The target is the bacterial hydrogenase maturation factor HypA: MHELGITRNIVSIVEEAAKGRRVTRVTLDVGQLSGVMPEAILFCFDIVAKGTLLDGAKLDINSIAGRGRCRACGRAFETSTLFEPCGCGSRSIERLAGEELKIRNMEIEEAA

The starting design is a 93-residue minibinder: QDGWFEFRFSKDMVSKLRLDEKKKVLIVKIIEEDENGNEDEAEFVLMKKRFKKHYKKMFFLMKKYAEQNGLEKEYKKQKKKAKKIFKKLLSLN

Here is the predicted structure of the unmutated complex.
Amino acid sequence: MHELGITRNIVSIVEEAAKGRRVTRVTLDVGQLSGVMPEAILFCFDIVAKGTLLDGAKLDINSIAGRGRCRACGRAFETSTLFEPCGCGSRSIERLAGEELKIRNMEIEEAA
Amino acid sequence: QDGWFEFRFSKDMVSKLRLDEKKKVLIVKIIEEDENGNEDEAEFVLMKKRFKKHYKKMFFLMKKYAEQNGLEKEYKKQKKKAKKIFKKLLSLN
């Protein structure tokens, strides 16, 4: 888990995409199975964004639920951890969702 | 001994805090080791009026790390240290 480094990368990607325009909002999708703490990214963002085109921007994070399917019994279930076994006891789990770490959108200030 | 207090947020991330009593601010460092073993550091000055929001986030991160790693005793010790810093900052009004 490298939330400071991840935050720097996000700010860099968004700033490059802004093409010199100021950014007012960034929205992230963060999966619950990603191993990334959204709260740590929020903590780092205000610091990392200072002096960039993102300075003062709002950061919104969507937490994406983990979903798995048991290969033994076929049951699909929601999970917040990578290591949760199926209710049947099997640990052979296919991961369906929850590993996202992506920028969903960004809002750029219109030309003033 | 050097006036810095260290608080761990993850295996790779710590925060160091130092109170500047004359300026009535808190100096905050975030230090993180990346995948290649390199240290990355960000530093900022926390004004008193913003300290409460920061402190709340800090406690949340410390508590979450402690719960994930069975470190409740260490969390309680660190929380005590952080509260002393907070109380001292407030008394500088």

The site on HypA has two parts. One is the N-terminal segment, with H2, E3, L4, G5 and R8, which is met mainly by the binder's strands. The other is a helix carrying hydrophobic F43 and I47 beside acidic E39 and D46, which is met by the strands and the binder's first helix.

Structures and binding effects alike are computed by a model, not measured. Each mutant is built on the current lead, the best design so far, and compared with it.

## Mutant 1: F9L

Q: Binder F9, on the first strand, rests against target F43. What happens when it becomes leucine?

A: Predicted affinity increases, and F9L is carried forward. Leucine keeps the contact, and binder M58 now reaches target F43 too. The smaller side chain may let its neighbours close around that ring.

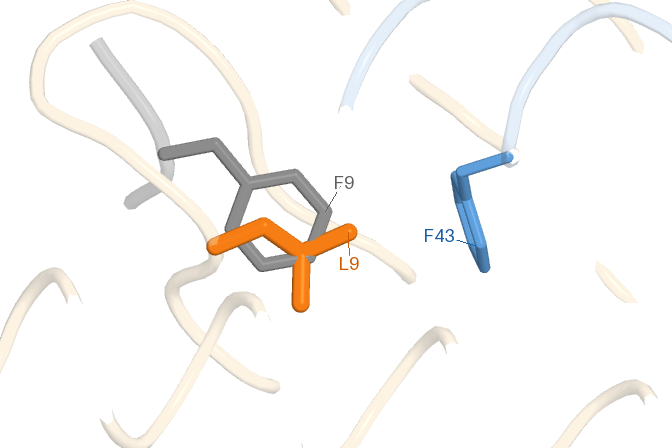
F9L beside target F43, with the old side chain gray, the new one orange and the target blue. Dashes in these pictures mark polar contacts in a single prediction; only those that persist from model to model count as bonds in the text.

## Mutant 2: E33R

Q: Binder E33, on the third strand, only grazes target H2. Does reversing its charge matter?

A: The prediction is essentially unchanged, and the current lead stays. Arginine also just brushes H2, so this side chain probably contributes little.

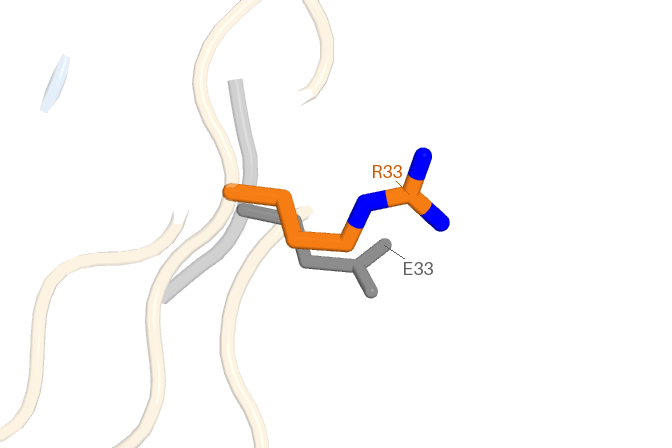
E33R, with no target residue close enough to be drawn.

## Mutant 3: E32Y

Q: Binder E32 lies against target H2 and L4 and hydrogen-bonds to the backbone of E3 and L4, close to E3's negative charge. How does a neutral tyrosine fare?

A: It brings a large predicted loss, and the model cannot place the binder confidently. A carboxylate suits the exposed backbone NH groups at the start of a helix, which probably outweighs the nearby like charge.

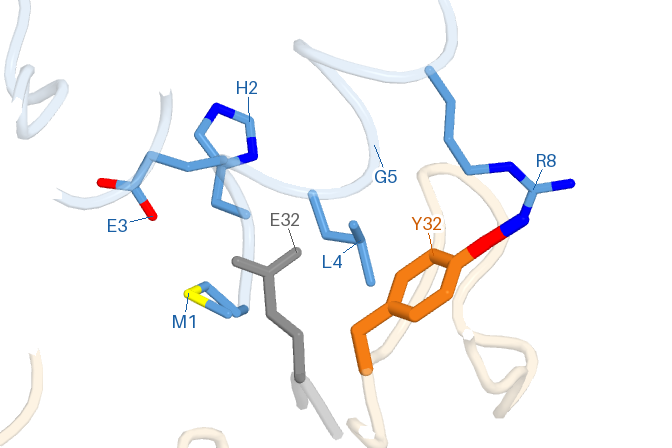
E32Y with target H2, E3, L4 and G5.

## Mutant 4: E41G/F44W/K57R

Q: On the binder's fourth strand, E41 makes a backbone hydrogen bond to target R8, and F44 touches target I47. Binder K57, in the first helix, contacts target F43 and forms a salt bridge with D46. What if all three change?

A: The mutant is far less likely to bind, by the model, and has no reliable pose. Glycine may loosen the strand, or tryptophan may crowd the interface, but the effects cannot be separated.

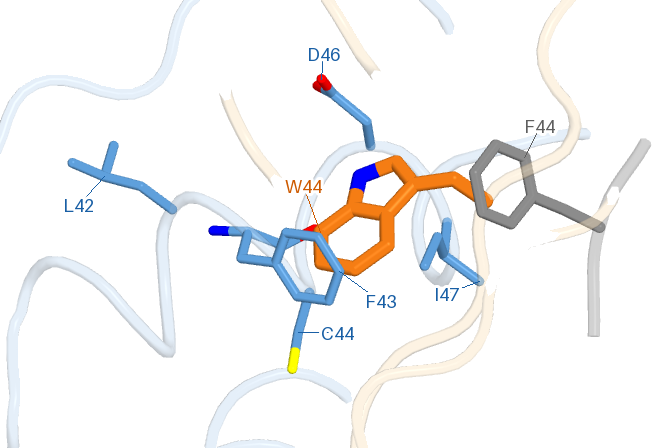
F44W laid onto the earlier design's pose, near target F43, D46 and I47.

## Mutant 5: K57L

Q: Suppose binder K57 alone changes, from a lysine that touches target F43 and pairs with D46 to an uncharged leucine. What follows?

A: A predicted gain, so K57L joins the current lead. Leucine lies against target E39, L42 and F43. Covering this stretch of helix with nonpolar surface seems worth more than the salt bridge.

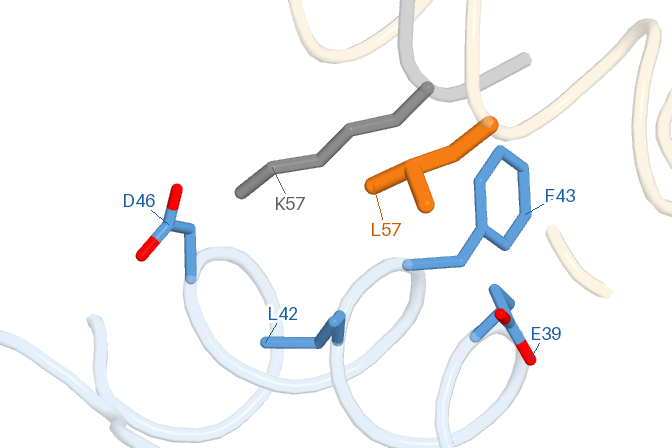
K57L with target E39, L42, F43 and D46.

## Mutant 6: D12S/D40E/E43I

Q: Binder D40 sits against target L4 and forms a salt bridge with R8. Binder D12 skims target M1 and H2, and binder E43 skims target I47. What do these three substitutions do?

A: Predicted affinity decreases sharply. E40 keeps the salt bridge and hydrogen-bonds to the backbone of target G5, but leaves L4. S12 bonds to the backbone of target M1, while I43 finds no lasting contact. Losing the L4 contact may matter, though no single substitution can be blamed.

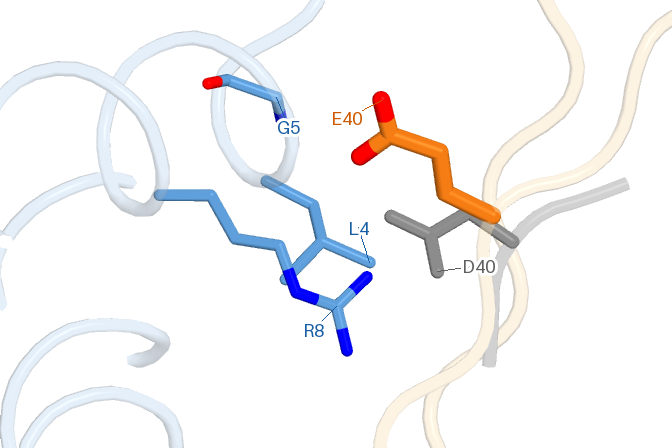
D40E with target L4, G5 and R8.

## Mutant 7: H54L

Q: Binder H54, in the first helix, leans on target F43. Can leucine do that job?

A: The predicted loss is large, and no dependable pose emerges. One inference is that this position needs a flat ring against F43, which branched leucine cannot supply.

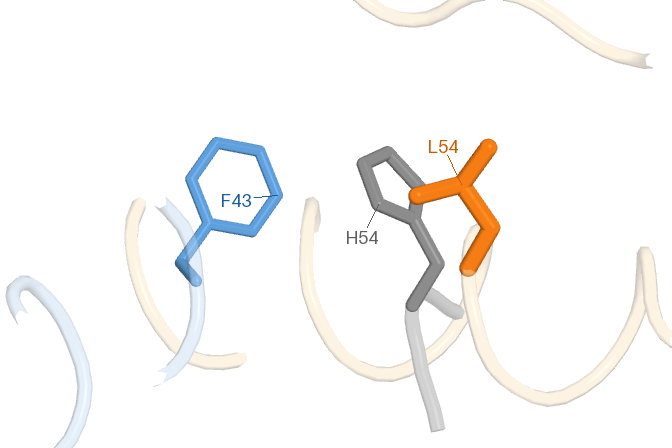
H54L laid onto the earlier design's pose, beside target F43.

## Mutant 8: F60H

Q: Farther along that helix, binder F60 contacts target E39. What does a more polar ring do?

A: By the model, the mutant is less likely to bind. Histidine still meets target E39, but binder L57 no longer does, while binder A42 picks up target L4. The larger, greasier phenylalanine may seat the helix better.

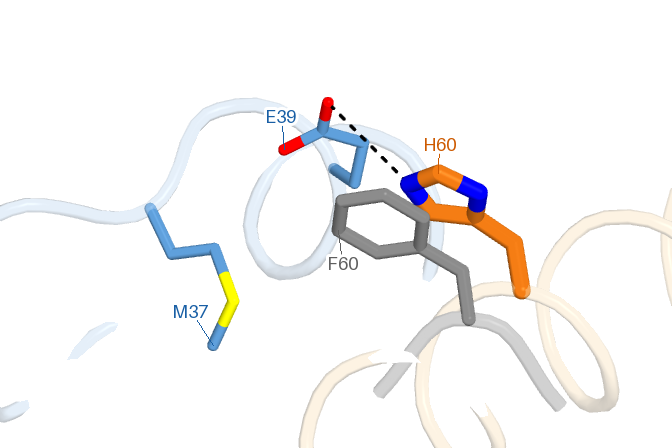
F60H with target M37 and E39.

## Mutant 9: F44A/Y55F/M58L

Q: Binder F44 touches target I47, binder M58 now only brushes target F43, and binder Y55 has no stable target contact. How does this combination compare?

A: Predicted affinity increases, and all three substitutions are kept. A44 contacts target I47 and K50, L58 settles against target F43, and F55 stays out of contact. Binder S15, V28 and I30 gain contacts with target F43, I47 and L4, respectively. Removing bulk may let the sheet approach more closely, but the credit belongs to the set.

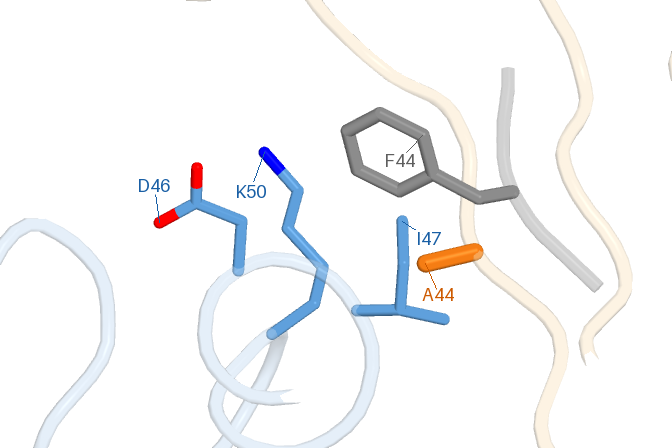
F44A with target D46, I47 and K50.

## Mutant 10: L61S

Q: Binder L61 covers target E39, A40 and F43. What comes of a small, polar serine here?

A: A predicted loss. Serine hydrogen-bonds to the backbone of target E39 but gives up leucine's packing, and binder E32 loses its bond to target G5. The new bond probably cannot repay the lost hydrophobic burial.

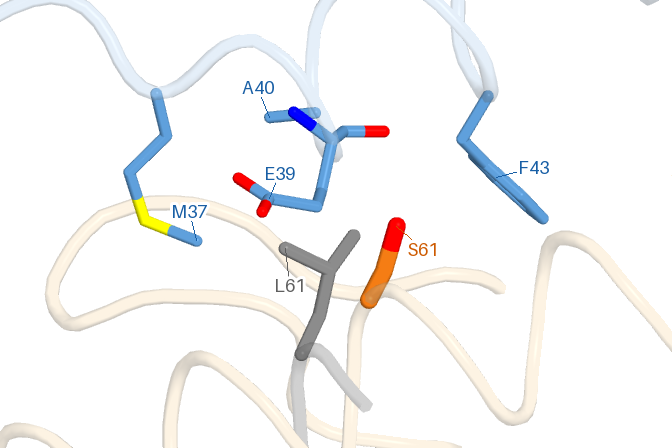
L61S with target M37, E39, A40 and F43.

## Mutant 11: L57N

Q: Binder L57 spans target E39, L42 and F43. What about asparagine, similar in size but polar?

A: Predicted affinity decreases. Of those contacts, N57 keeps only F43, which supports the idea that leucine's nonpolar surface is what suits this spot.

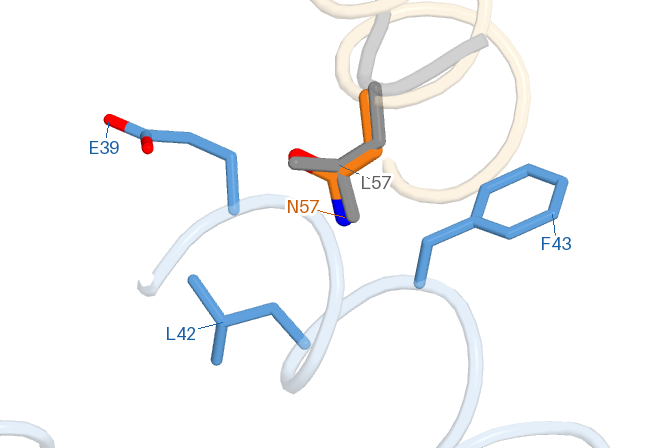
L57N with target E39, L42 and F43.

## Mutant 12: H54W

Q: In the current lead, binder H54 touches target F43 and I47. What does the larger tryptophan do?

A: There is no clear predicted change, so histidine stays. W54 contacts target F43 and D46 and hydrogen-bonds to the F43 backbone. Unlike leucine, it retains an aromatic face, which may be why it is tolerated.

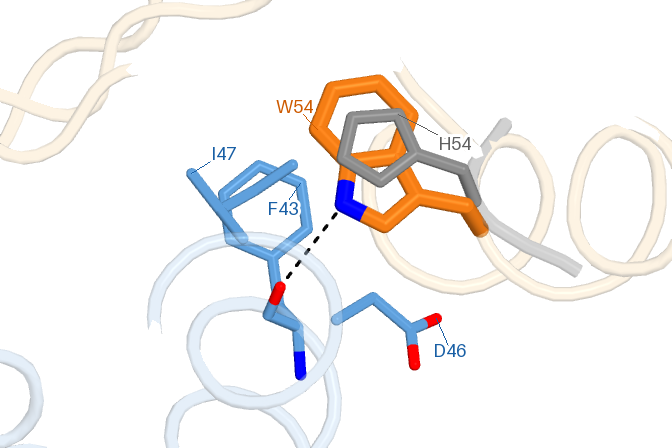
H54W with target F43, D46 and I47.

## Mutant 13: L57I/L58P/L89A

Q: Binder L57 meets target E39, L42 and F43, and binder L58 also meets F43. L89, in the binder's second helix, has no steady partner on the target. What if these leucines are all replaced?

A: The model finds binding far less likely. I57 and P58 keep their positions' contacts, but binder L61 loses target F43 and binder E35 loses a hydrogen bond to target H2. Proline may distort the helix, although its effect is not isolated.

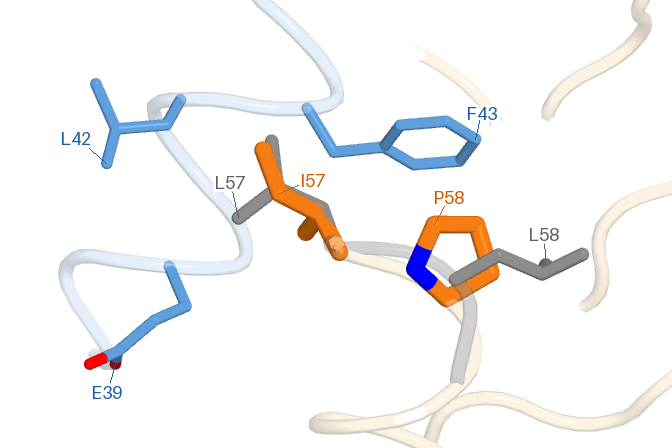
L57I and L58P with target E39, L42 and F43.

## Mutant 14: L46Y

Q: Binder L46, on the fourth strand, hardly reaches target I47. How does a longer tyrosine fare?

A: It gives a predicted loss, despite making fuller contact with I47. Binder L57 loses target E39, and binder R50 trades a hydrogen bond to target G56 for a salt bridge with D55. These shifts do not clearly explain the result.

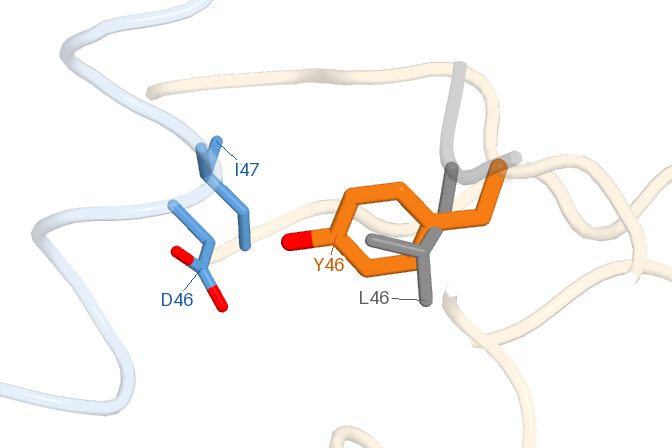
L46Y with target D46 and I47.

## Mutant 15: V28M/I30V/K53N

Q: On the binder's third strand, V28 touches target I47, and I30 touches target L4, F43, C44 and I47. Binder K53 forms a salt bridge with target D46. What is the net effect of changing them?

A: Predicted affinity holds about level, and none is kept. M28 retains target I47, V30 loses only target C44, and N53 lets go of target D46, which binder H54 now hydrogen-bonds. The changes may be small or may offset one another.

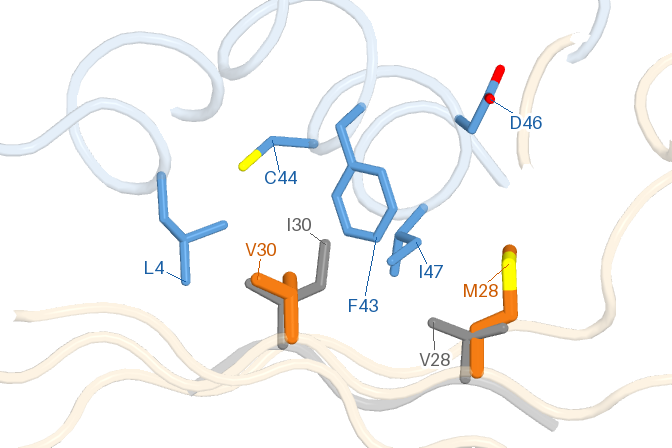
I30V and V28M with target L4, F43, C44 and I47.

## Mutant 16: D34S

Q: Binder D34, on the third strand, makes only glancing contact with target H2. Does serine make a difference?

A: Yes, a large predicted loss, with no trustworthy pose. So slight a contact does not explain it. Aspartate might instead support the binder's own shape near E32.

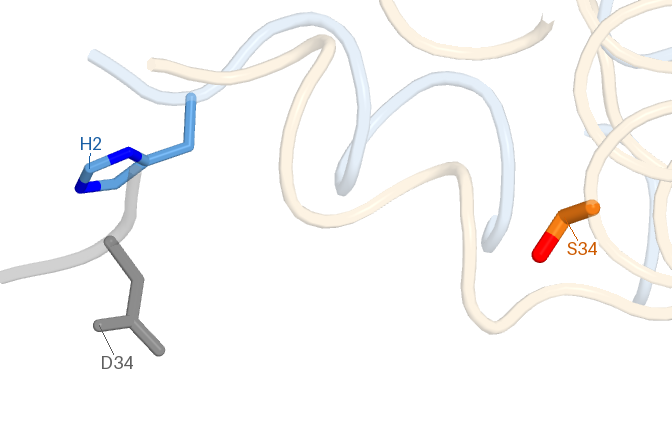
D34S laid onto the earlier design's pose, near target H2.

## Mutant 17: H54F

Q: Binder H54 offers target F43 and I47 a ring with polar nitrogens. What happens with phenylalanine, which has none?

A: The mutant is about as likely to bind, by the model, and the current lead stands. F54 keeps the contact with target F43. With histidine, tryptophan and phenylalanine comparable and leucine far behind, aromatic shape appears to be the requirement.

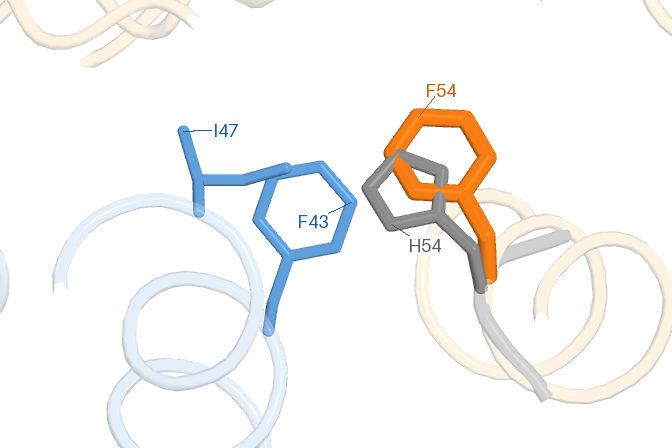
H54F with target F43 and I47.

## Mutant 18: E32F/E43D/L57E

Q: Binder E32 hydrogen-bonds to the backbone of target E3, L4 and G5. Binder E43 grazes target I47, and binder L57 covers target E39, L42 and F43. Where do these substitutions lead?

A: Predicted affinity decreases steeply. F32 lies against target H2, E3 and L4 without the hydrogen bonds, and D43 still just grazes target I47. E57 keeps target F43 but puts a negative charge near D46. The changes at 32 and 57 are both plausible causes, given the earlier single substitutions, but neither is isolated here.

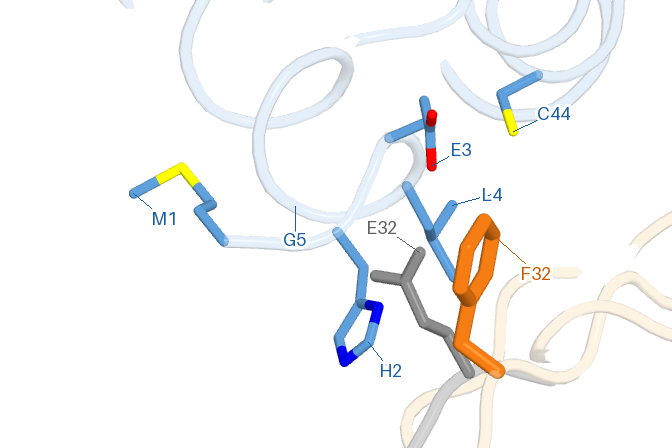
E32F with target H2, E3, L4 and G5.

## What HypA asks of a binder

The best design is mutant 9, which carries F9L/F44A/Y55F/K57L/M58L. It has a confidently modelled interface and a large predicted gain over the start.

Its sequence is: QDGWFEFRLSKDMVSKLRLDEKKKVLIVKIIEEDENGNEDEAEAVLMKKRFKKHFKLLFFLMKKYAEQNGLEKEYKKQKKKAKKIFKKLLSLN

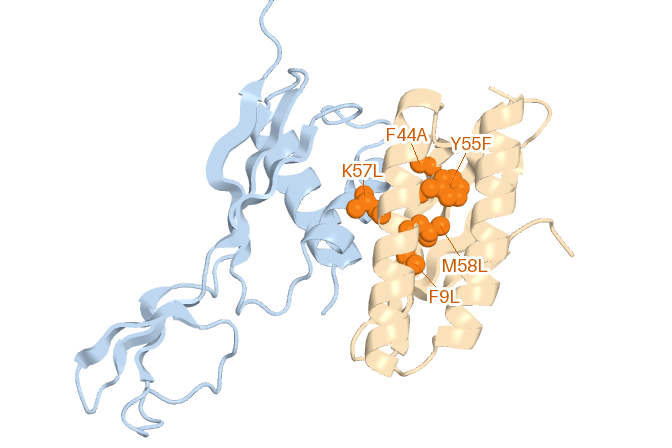
The final complex, with the target pale blue, the binder pale orange and side chains that differ from the start as orange spheres.

The predictions favor a close hydrophobic fit around target F43 and I47. On the binder, that means leucines at 9, 57 and 61, an aromatic ring at 54, and phenylalanine over histidine at 60, beside target E39. Alanine at 44 and leucine at 58 are favored as part of a set with Y55F.

At the target's N-terminus, the predictions favor polar recognition: binder E32 bonding to the backbone, with D34 retained nearby. Binder D40 pairs with target R8, although it is never tested alone.

The substitutions to avoid, by the model, are an aromatic in place of E32, serine at 34, leucine at 54, tyrosine at 46, polar side chains at 57 or 61, and probably proline within the contact helix.